Designing a minibinder for a DUF3846 domain-containing protein

This site on the DUF3846 domain-containing protein from Mammaliicoccus mixes greasy and aromatic side chains with acidic and polar groups, spread over helices, strands and loops. A binder has to cover nonpolar surface without burying polar atoms that have no partner.

Target sequence: MFLKFDDQKKKLNDVSKNKKQANLEFLRKQLDCKLVDVQTIGLIDVWVDDEGLLTNNYEHIHTLKYKDEIGRVVEELTIAGSFVFADYNQEGETIPLTNEMKKFIRENIEITSETPQEYVSRTNGNEYNDGI

Starting binder, 83 residues: SREERRREFRAERASGRGGWVPRSLEERNRYYFLTLKLLLAAPPEIRERAQALFREKKRRGELRNYREVFLFVKEMIRELEAQ

In silico complex, binder last:
């Protein structure tokens, strides 16, 4: 099983891949895109639409925060639209999550979702603009 | 550093998959989402035209990192708004 965060529902769902389906074909279908990219949080793959900036096919911007054992945010990732958590083997191939990994994701990765308008309002005047 | 270890980890895993390249988290968070903010703030007509130019530039392999993406999109929006 994989975990998909559904952009519209703002919810983690278990999703199954048919054994005969190629991993990239599955991810493209789940993310409704032609090209996928992978990010990482907490040593877990997060598959996203590689062309997210090129389309308006999302309703929310999601911020993922990985917290350590004492609740400190040690990693942060921001994604527009849906995304899929996956594991990998030693050969770099995408494999399903174990039940232990799914539990770990649900307990240790905080996901906060905003509309694009909320995101722009919250980050308006952000000092990142001064770094250019 | 954590960012260096993450890049090394992704590089080990990246061989043969989707043509993506390991990227620093700092670069992604800074310039990718600054670019998103520019696109979201632009009038829809300008945004779509800028996205088309960005797609073409990226397809040609002429954007090598998220800073270049940000600077290109910013320039395109300015030029399109000036028309």
């Amino acid at each position: 099983m994989f975990l998909k965060f559904d952009d519209q529902k703002k919810k983690l769902n278990d999703v199954s891949k048919n054994k005969k389906q190629a991993n990239l074909e599955f991810l493209r279908k789940q993310l409704d895109c032609k090209l996928v990219d992978v990010q990482t949080i907490g040593l877990i793959d997060v598959w996203v639409d590689d062309e997210g900036l090129l389309t308006n096919n999302y309703e929310h911007i999601h911020t993922l925060k990985y917290k350590d054992e004492i609740g400190r945010v040690v990693e942060e990732l921001t994604i527009a639209g849906s995304f899929v958590f996956a594991d990998y083997n030693q050969e770099g191939e995408t494999i399903p999550l174990t039940n232990e990994m799914k539990k770990f994701i649900r307990e240790n990765i905080e996901i906060t979702s905003e509309t694009p308008q909320e995101y722009v309002s919250r980050t308006n005047g952000n000092e990142y603009n001064d770094g250019i | 550093s954590r960012e260096e270890r993450r890049r090394e980890f992704r590089a080990e895993r990246a061989s043969g998959r989707g043509g993506w390249v390991p990227r620093s988290l700092e670069e992604r968070n800074r310039y990718y989402f600054l670019t998103l903010k520019l696109l979201l703030a632009a009038p829809p007509e300008i945004r779509e035209r800028a996205q088309a130019l960005f797609r073409e530039k990226k397809r040609r392999g002429e954007l090598r990192n998220y800073r270049e993406v940000f600077l290109f999109v910013k320039e395109m929006i300015r030029e399109l708004e000036a028309q």

Every structure and every effect on binding here is computed by a model, not measured. Each design is built from the best one so far, called the template, and compared with it. Residues belong to the binder unless identified as the target's.

1. Q: What follows from tyrosine in place of Arg10 in helix 1 and glutamine in place of Glu48 in helix 3? The starting binder cannot be placed reliably on the target, so its contacts are unknown. A: The pair is predicted to be neutral. Placement remains uncertain, and the starting binder stays the template.

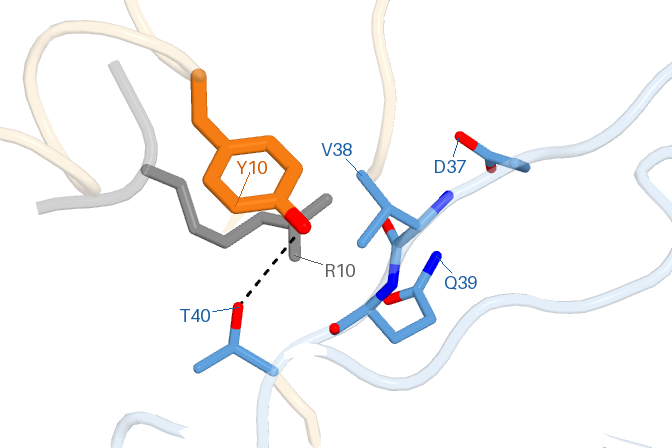
Tyrosine (orange) in place of Arg10 (gray), with target residues Asp37, Val38, Gln39 and Thr40 in blue. The close-ups each come from a single predicted structure, whose polar contacts are dashed; the text goes by what most predictions agree on, which may be fewer bonds.

2. Q: What about leucine in place of Arg17 in a loop and histidine in place of Phe33 in helix 2, again with no known contacts beforehand? A: The modelled interface improves greatly, and this becomes the template. His33 hydrogen-bonds to target Tyr119 and rests against target Tyr119, Thr123 and Tyr128, while Leu17 makes no lasting contact. The histidine may help seat helix 2, but the loop change could act indirectly, so neither earns the credit alone.

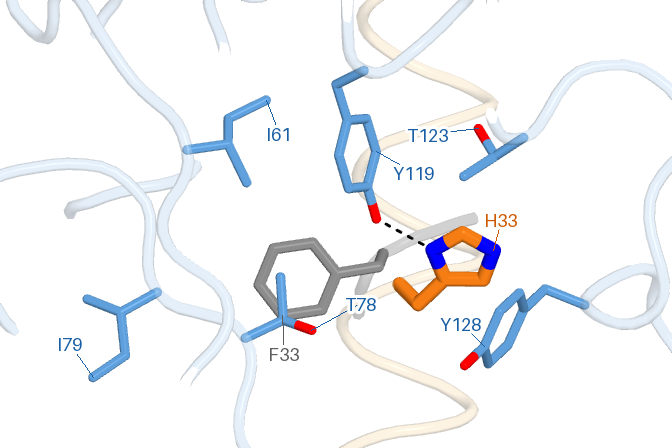
Histidine in place of Phe33, with target residues including Tyr119, Thr123 and Tyr128.

3. Q: How does the binder fare with isoleucine in place of Arg6 and methionine in place of Tyr32? Arg6, in helix 1, grazes target Tyr88. Tyr32, in helix 2, lies against target Leu53, Thr78 and Ile79 and hydrogen-bonds to the backbone of target Ala80. A: It is far less likely to bind, by the model, and has no dependable position. Flexible methionine may be a poor substitute for a broad ring, though Ile6 could also contribute.

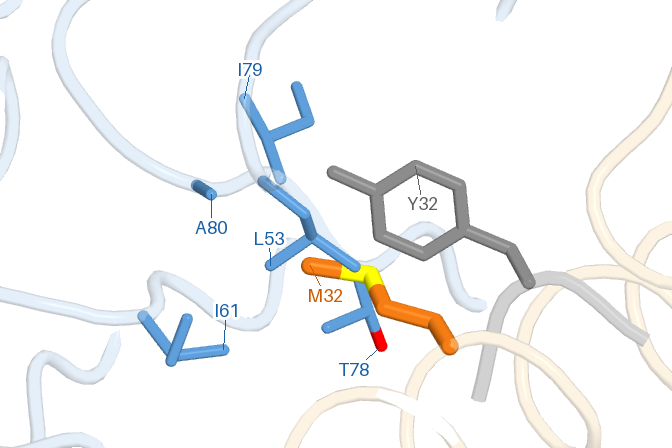
Methionine in place of Tyr32, with target Leu53, Ile61, Thr78, Ile79 and Ala80.

4. Q: What happens with tyrosine in place of Phe9 and valine in place of Leu40? Phe9, in helix 1, brushes target Glu91 and Gly92; Leu40, in helix 2, covers target Pro116 and Val120. A: The predicted effect is negative. Tyr9 meets target Trp47, Gly92 and Glu93, and Val40 keeps leucine's partners. Glu3 leaves target Leu43, while Asn29 trades a hydrogen bond to target Thr78 for one to the backbone of target Glu76. Either change might disturb how the helices sit.

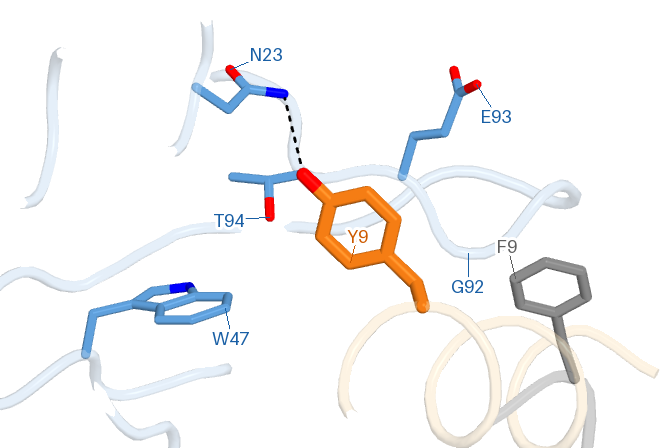
Tyrosine in place of Phe9, the old binder overlaid on the new pose, with target residues including Trp47, Gly92 and Glu93.

5. Q: What comes of aspartate in place of Glu4 in helix 1 and phenylalanine in place of Leu17 in the loop? Neither old residue touches the target consistently. A: The modelled interface is about as good as before, and the template stays. The new side chains find no regular partners either, which probably explains the result.

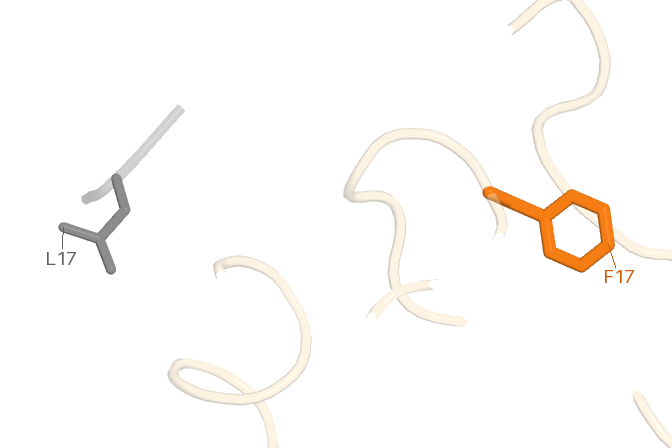
Phenylalanine in place of Leu17, the old binder overlaid on the new pose, with no target residue near enough to draw.

6. Q: How does helix 2 take serine in place of Asn29 and tyrosine in place of His33? Asn29 touches target Leu77 and hydrogen-bonds to both backbone and side chain of target Thr78; His33 engages target Tyr119, Thr123 and Tyr128. A: The modelled interface deteriorates sharply, leaving no trustworthy placement. Serine may be too short to reach the target strand, or tyrosine too bulky in this template.

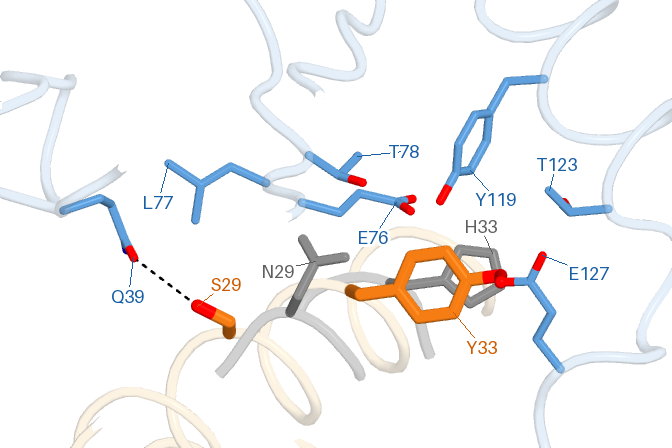
Serine in place of Asn29 and tyrosine in place of His33, with target residues including Leu77, Thr78, Tyr119 and Thr123.

7. Q: What is the effect of arginine in place of Glu3 and proline in place of Leu25? Glu3, in helix 1, contacts target Leu43; Leu25, in helix 2, contacts target Glu75. A: These changes are predicted to be neutral and are not kept. Both contacts vanish, the binder shifts, and Asn29 gains a hydrogen bond to the backbone of target Glu76. The lost contacts seem dispensable, or the shift offsets them.

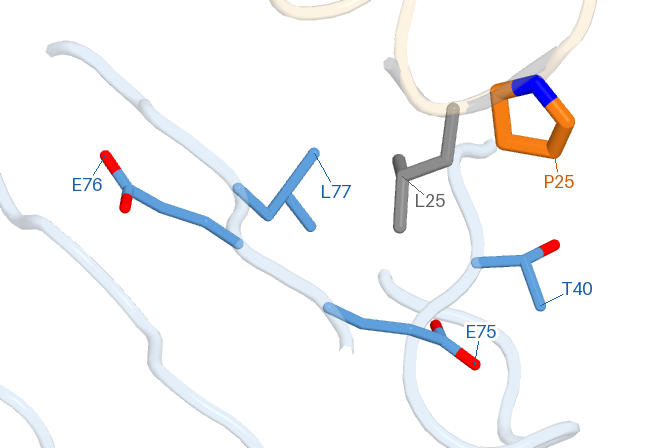
Proline in place of Leu25, with target Thr40, Glu75, Glu76 and Leu77.

8. Q: What about isoleucine in place of Arg6, beside target Tyr88, and glutamate in place of Tyr32, against target Leu53, Thr78 and Ile79? A: The pair is predicted to be strongly deleterious, and no reliable complex emerges. Burying a carboxylate among nonpolar groups is probably costly, but designs 3 and 8 share Ile6, so its part remains open.

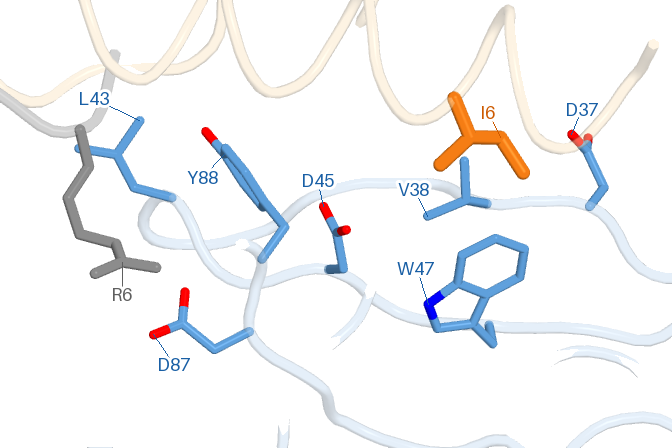
Isoleucine in place of Arg6, the variant overlaid on the earlier pose, with target residues including Asp45, Asp87 and Tyr88.

9. Q: What follows from phenylalanine in place of both Tyr32 and His33? Besides packing, these hydrogen-bond to the target's Ala80 backbone and Tyr119, respectively. A: The predicted effect is positive, making this the template. The binder shifts and both bonds go, but Phe32 adds target Ile61, Ala80 and Tyr119 to its packing partners, and Phe33 adds target Val120 and Asn124. Arg28 and Asn29 gain hydrogen bonds to the target strand, and Leu36 reaches target Pro116, although Lys37 leaves target Thr123. Broader packing plausibly outweighs the losses.

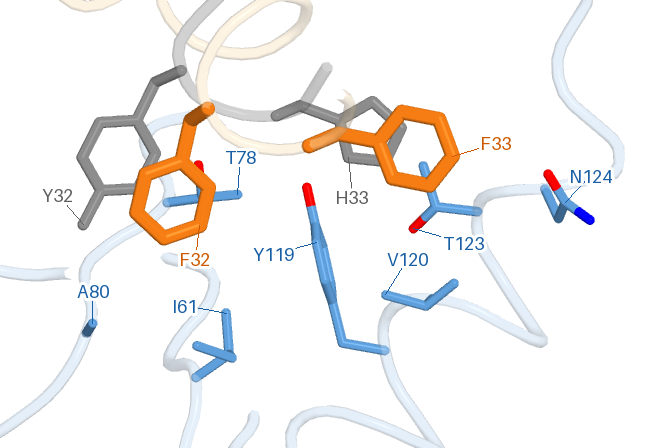
Phenylalanine in place of Tyr32 and His33, with target residues including Ile61, Ala80, Tyr119, Val120 and Asn124.

10. Q: How does the binder fare with methionine in place of Leu38 and aspartate in place of Gln51? Leu38, in helix 2, touches target Ile132. Gln51, in helix 3, rests on target Leu54 and hydrogen-bonds to the target's Leu53 backbone and Asn56. A: By the model, it is much less likely to bind, and its position becomes uncertain. Aspartate is shorter and cannot donate hydrogen bonds as glutamine does, a plausible cause, though methionine may share the blame.

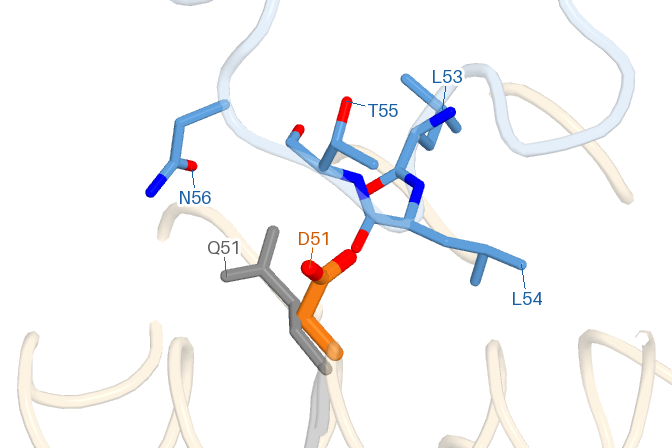
Aspartate in place of Gln51, the variant overlaid on the earlier pose, with target Leu53, Leu54, Thr55 and Asn56.

11. Q: What happens with arginine in place of Phe9 and tyrosine in place of Phe33? Phe9 now skims target Thr40; Phe33 lies across target Tyr119, Val120, Thr123, Asn124 and Tyr128. A: The predicted effect is negligible, so the template stands. Arg9 forms a salt bridge with target Asp45 and touches target Tyr88, and Tyr33 hydrogen-bonds to target Asn124. Losses may cancel these gains: Arg10 leaves target Tyr88, Tyr33 misses target Tyr128, and Arg28 loses its bond to target Thr78.

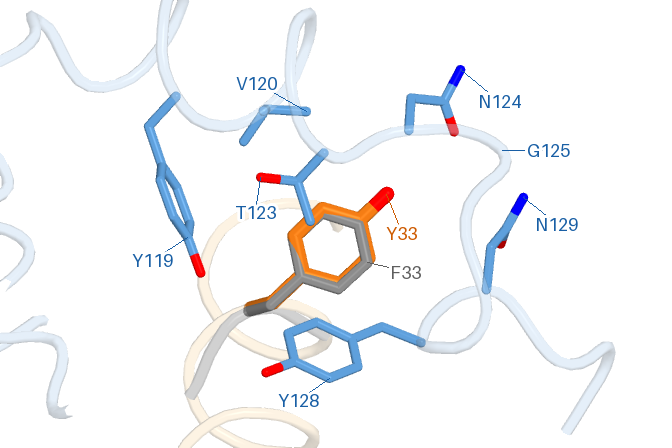
Tyrosine in place of Phe33, with target residues including Tyr119, Val120, Thr123 and Asn124.

12. Q: What comes of lysine in place of Asn29 and glutamine in place of Phe70? Asn29 hydrogen-bonds to target Glu76 and Thr78; Phe70, in helix 4, leans on target Ile132. A: The modelled interface deteriorates severely, with no credible placement. Lysine probably cannot mimic an amide that both donates and accepts hydrogen bonds, and glutamine removes a nonpolar ring. Either loss could matter.

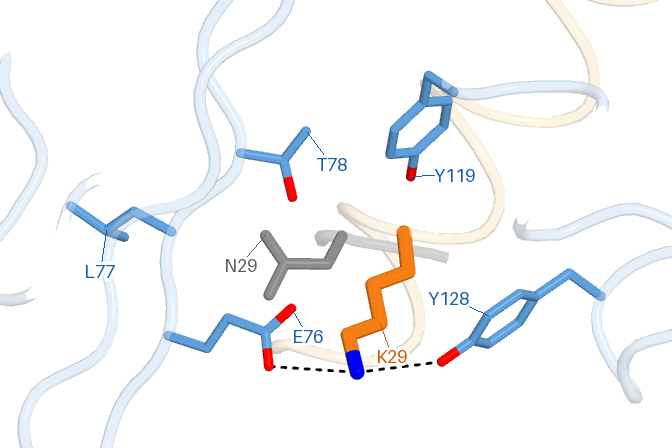
Lysine in place of Asn29, with target residues including Glu76, Leu77 and Thr78.

13. Q: What is the effect of tyrosine in place of Phe32 and lysine in place of Leu40? Phe32 sits among target residues including Leu53, Ile61 and Ile79; Leu40 covers target Pro116 and Val120. A: The predicted effect is strongly negative, and contacts can no longer be assigned. An earlier template accommodates Tyr32, so a charge on the nonpolar patch at position 40 is a reasonable suspect, though it is not tested alone.

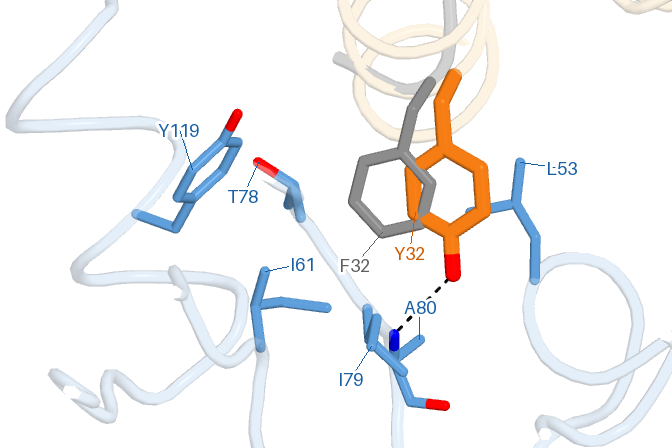
Tyrosine in place of Phe32, with target residues including Leu53, Ile61, Ile79 and Ala80.

14. Q: What about tyrosine in place of both Trp20 and Phe33? Trp20, in a loop, has no regular target partner; Phe33 lies along the target helix bearing Tyr119. A: The combination is predicted to be neutral and is set aside. Tyr33 keeps the ring's contacts and hydrogen-bonds to target Asn124. Arg55 gains a salt bridge with target Glu51 but loses its bond to target Leu54, and Gln51 releases target Leu53 and Leu54. The extra hydroxyl at 33 again seems merely tolerated.

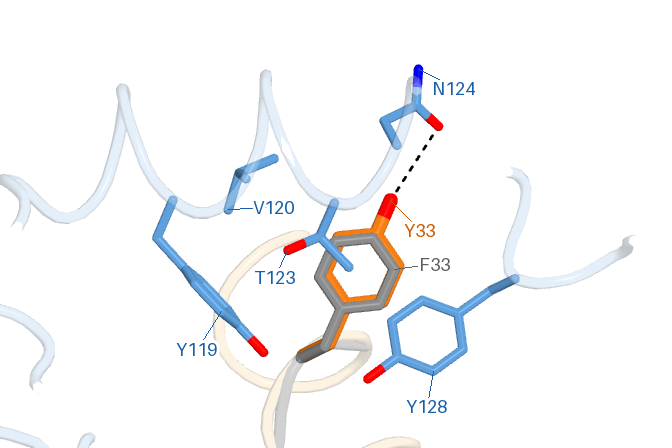
Tyrosine in place of Phe33, with target Tyr119, Val120, Thr123, Asn124 and Tyr128.

15. Q: What follows from tyrosine in place of Trp20 and alanine in place of Phe54? Trp20 has no lasting contact; the binder's Phe54, in helix 3, touches the target's Leu54. A: The pair is predicted to be highly beneficial and gives the new template. Ala54 still touches target Leu54, and Tyr20 grazes target Glu75. Arg13 gains a salt bridge with target Asp87, while Pro22 and Leu25 meet target Glu75 and Leu77, respectively. A smaller residue at 54 may let the binder settle better. The neutral result with Tyr20 in design 14 fits that idea without proving it.

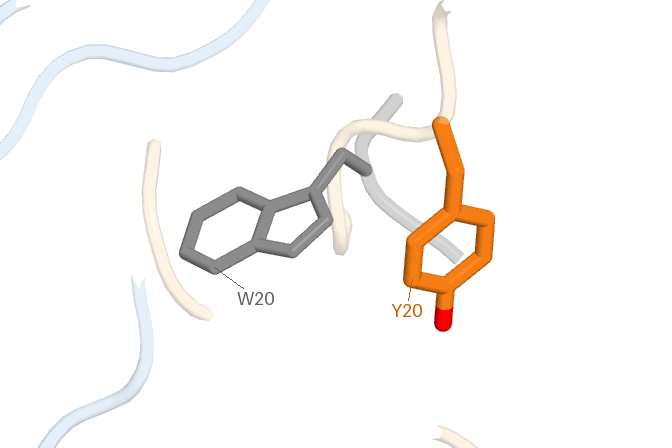
Tyrosine in place of Trp20, the old binder overlaid on the new pose, with no target residue near enough to draw.

16. Q: How does helix 4 take methionine in place of Tyr66 and valine in place of Lys74? Tyr66 rests on target Leu53; Lys74 has no consistent partner. A: The modelled interface holds about level, and the template stays. Met66 only brushes target Leu53. Arg28 leaves target Gln39 and hydrogen-bonds to target Thr78, and Arg30 forms a salt bridge with target Asp130, perhaps compensating for the thinner packing.

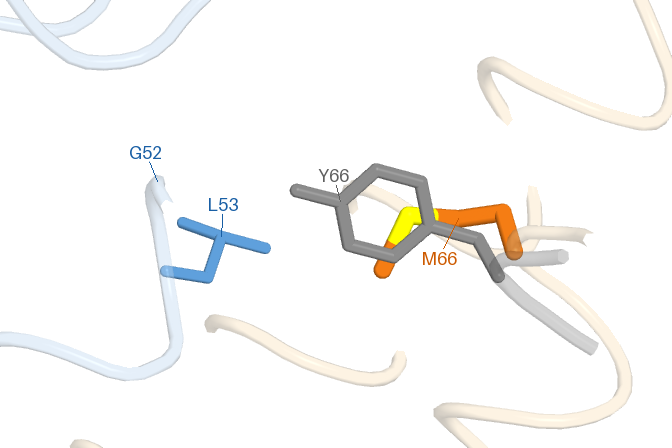
Methionine in place of Tyr66, with target Gly52 and Leu53.

Design 15 is the best overall and, by the model, far more likely to bind than the start. It carries Leu17, Tyr20, Phe32 and Ala54, with position 33 back at phenylalanine.

Its sequence: SREERRREFRAERASGLGGYVPRSLEERNRYFFLTLKLLLAAPPEIRERAQALAREKKRRGELRNYREVFLFVKEMIRELEAQ

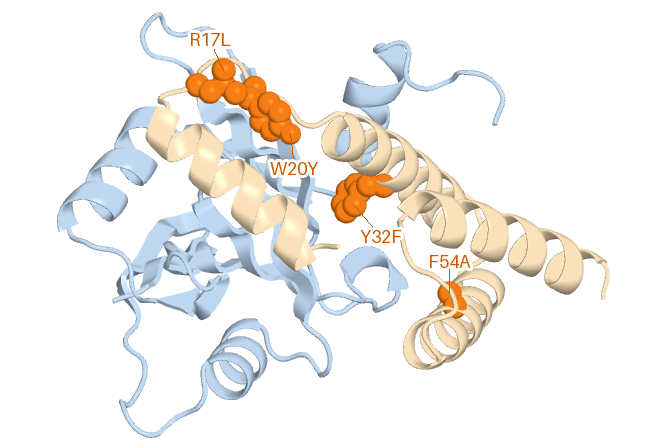
The whole final complex, with the target pale blue, the binder pale orange and side chains that differ from the start as orange spheres.

The predictions favor an interface centred on helix 2. Phenylalanine at 32 fills the space among target Leu53, Ile61 and Ile79, and phenylalanine or tyrosine at 33 lies along the helix bearing target Tyr119. Leucines at 36 and 40 cover target Pro116 and Val120, and Phe70 meets target Ile132. Around this core, amides suit positions 29 and 51, where they hydrogen-bond to the target backbone, and alanine at 54 fares well alongside Tyr20. Arg13, Lys58 and Arg59 pair with target Asp87, Asp50 and Glu51, respectively.

Because the changes come in pairs, the warnings are tentative. The predictions disfavor designs that lose the ring at 32, replace the amide at 29 or 51, or put a charge at 32 or 40, and an extra salt bridge at the rim does not reliably improve the modelled interface.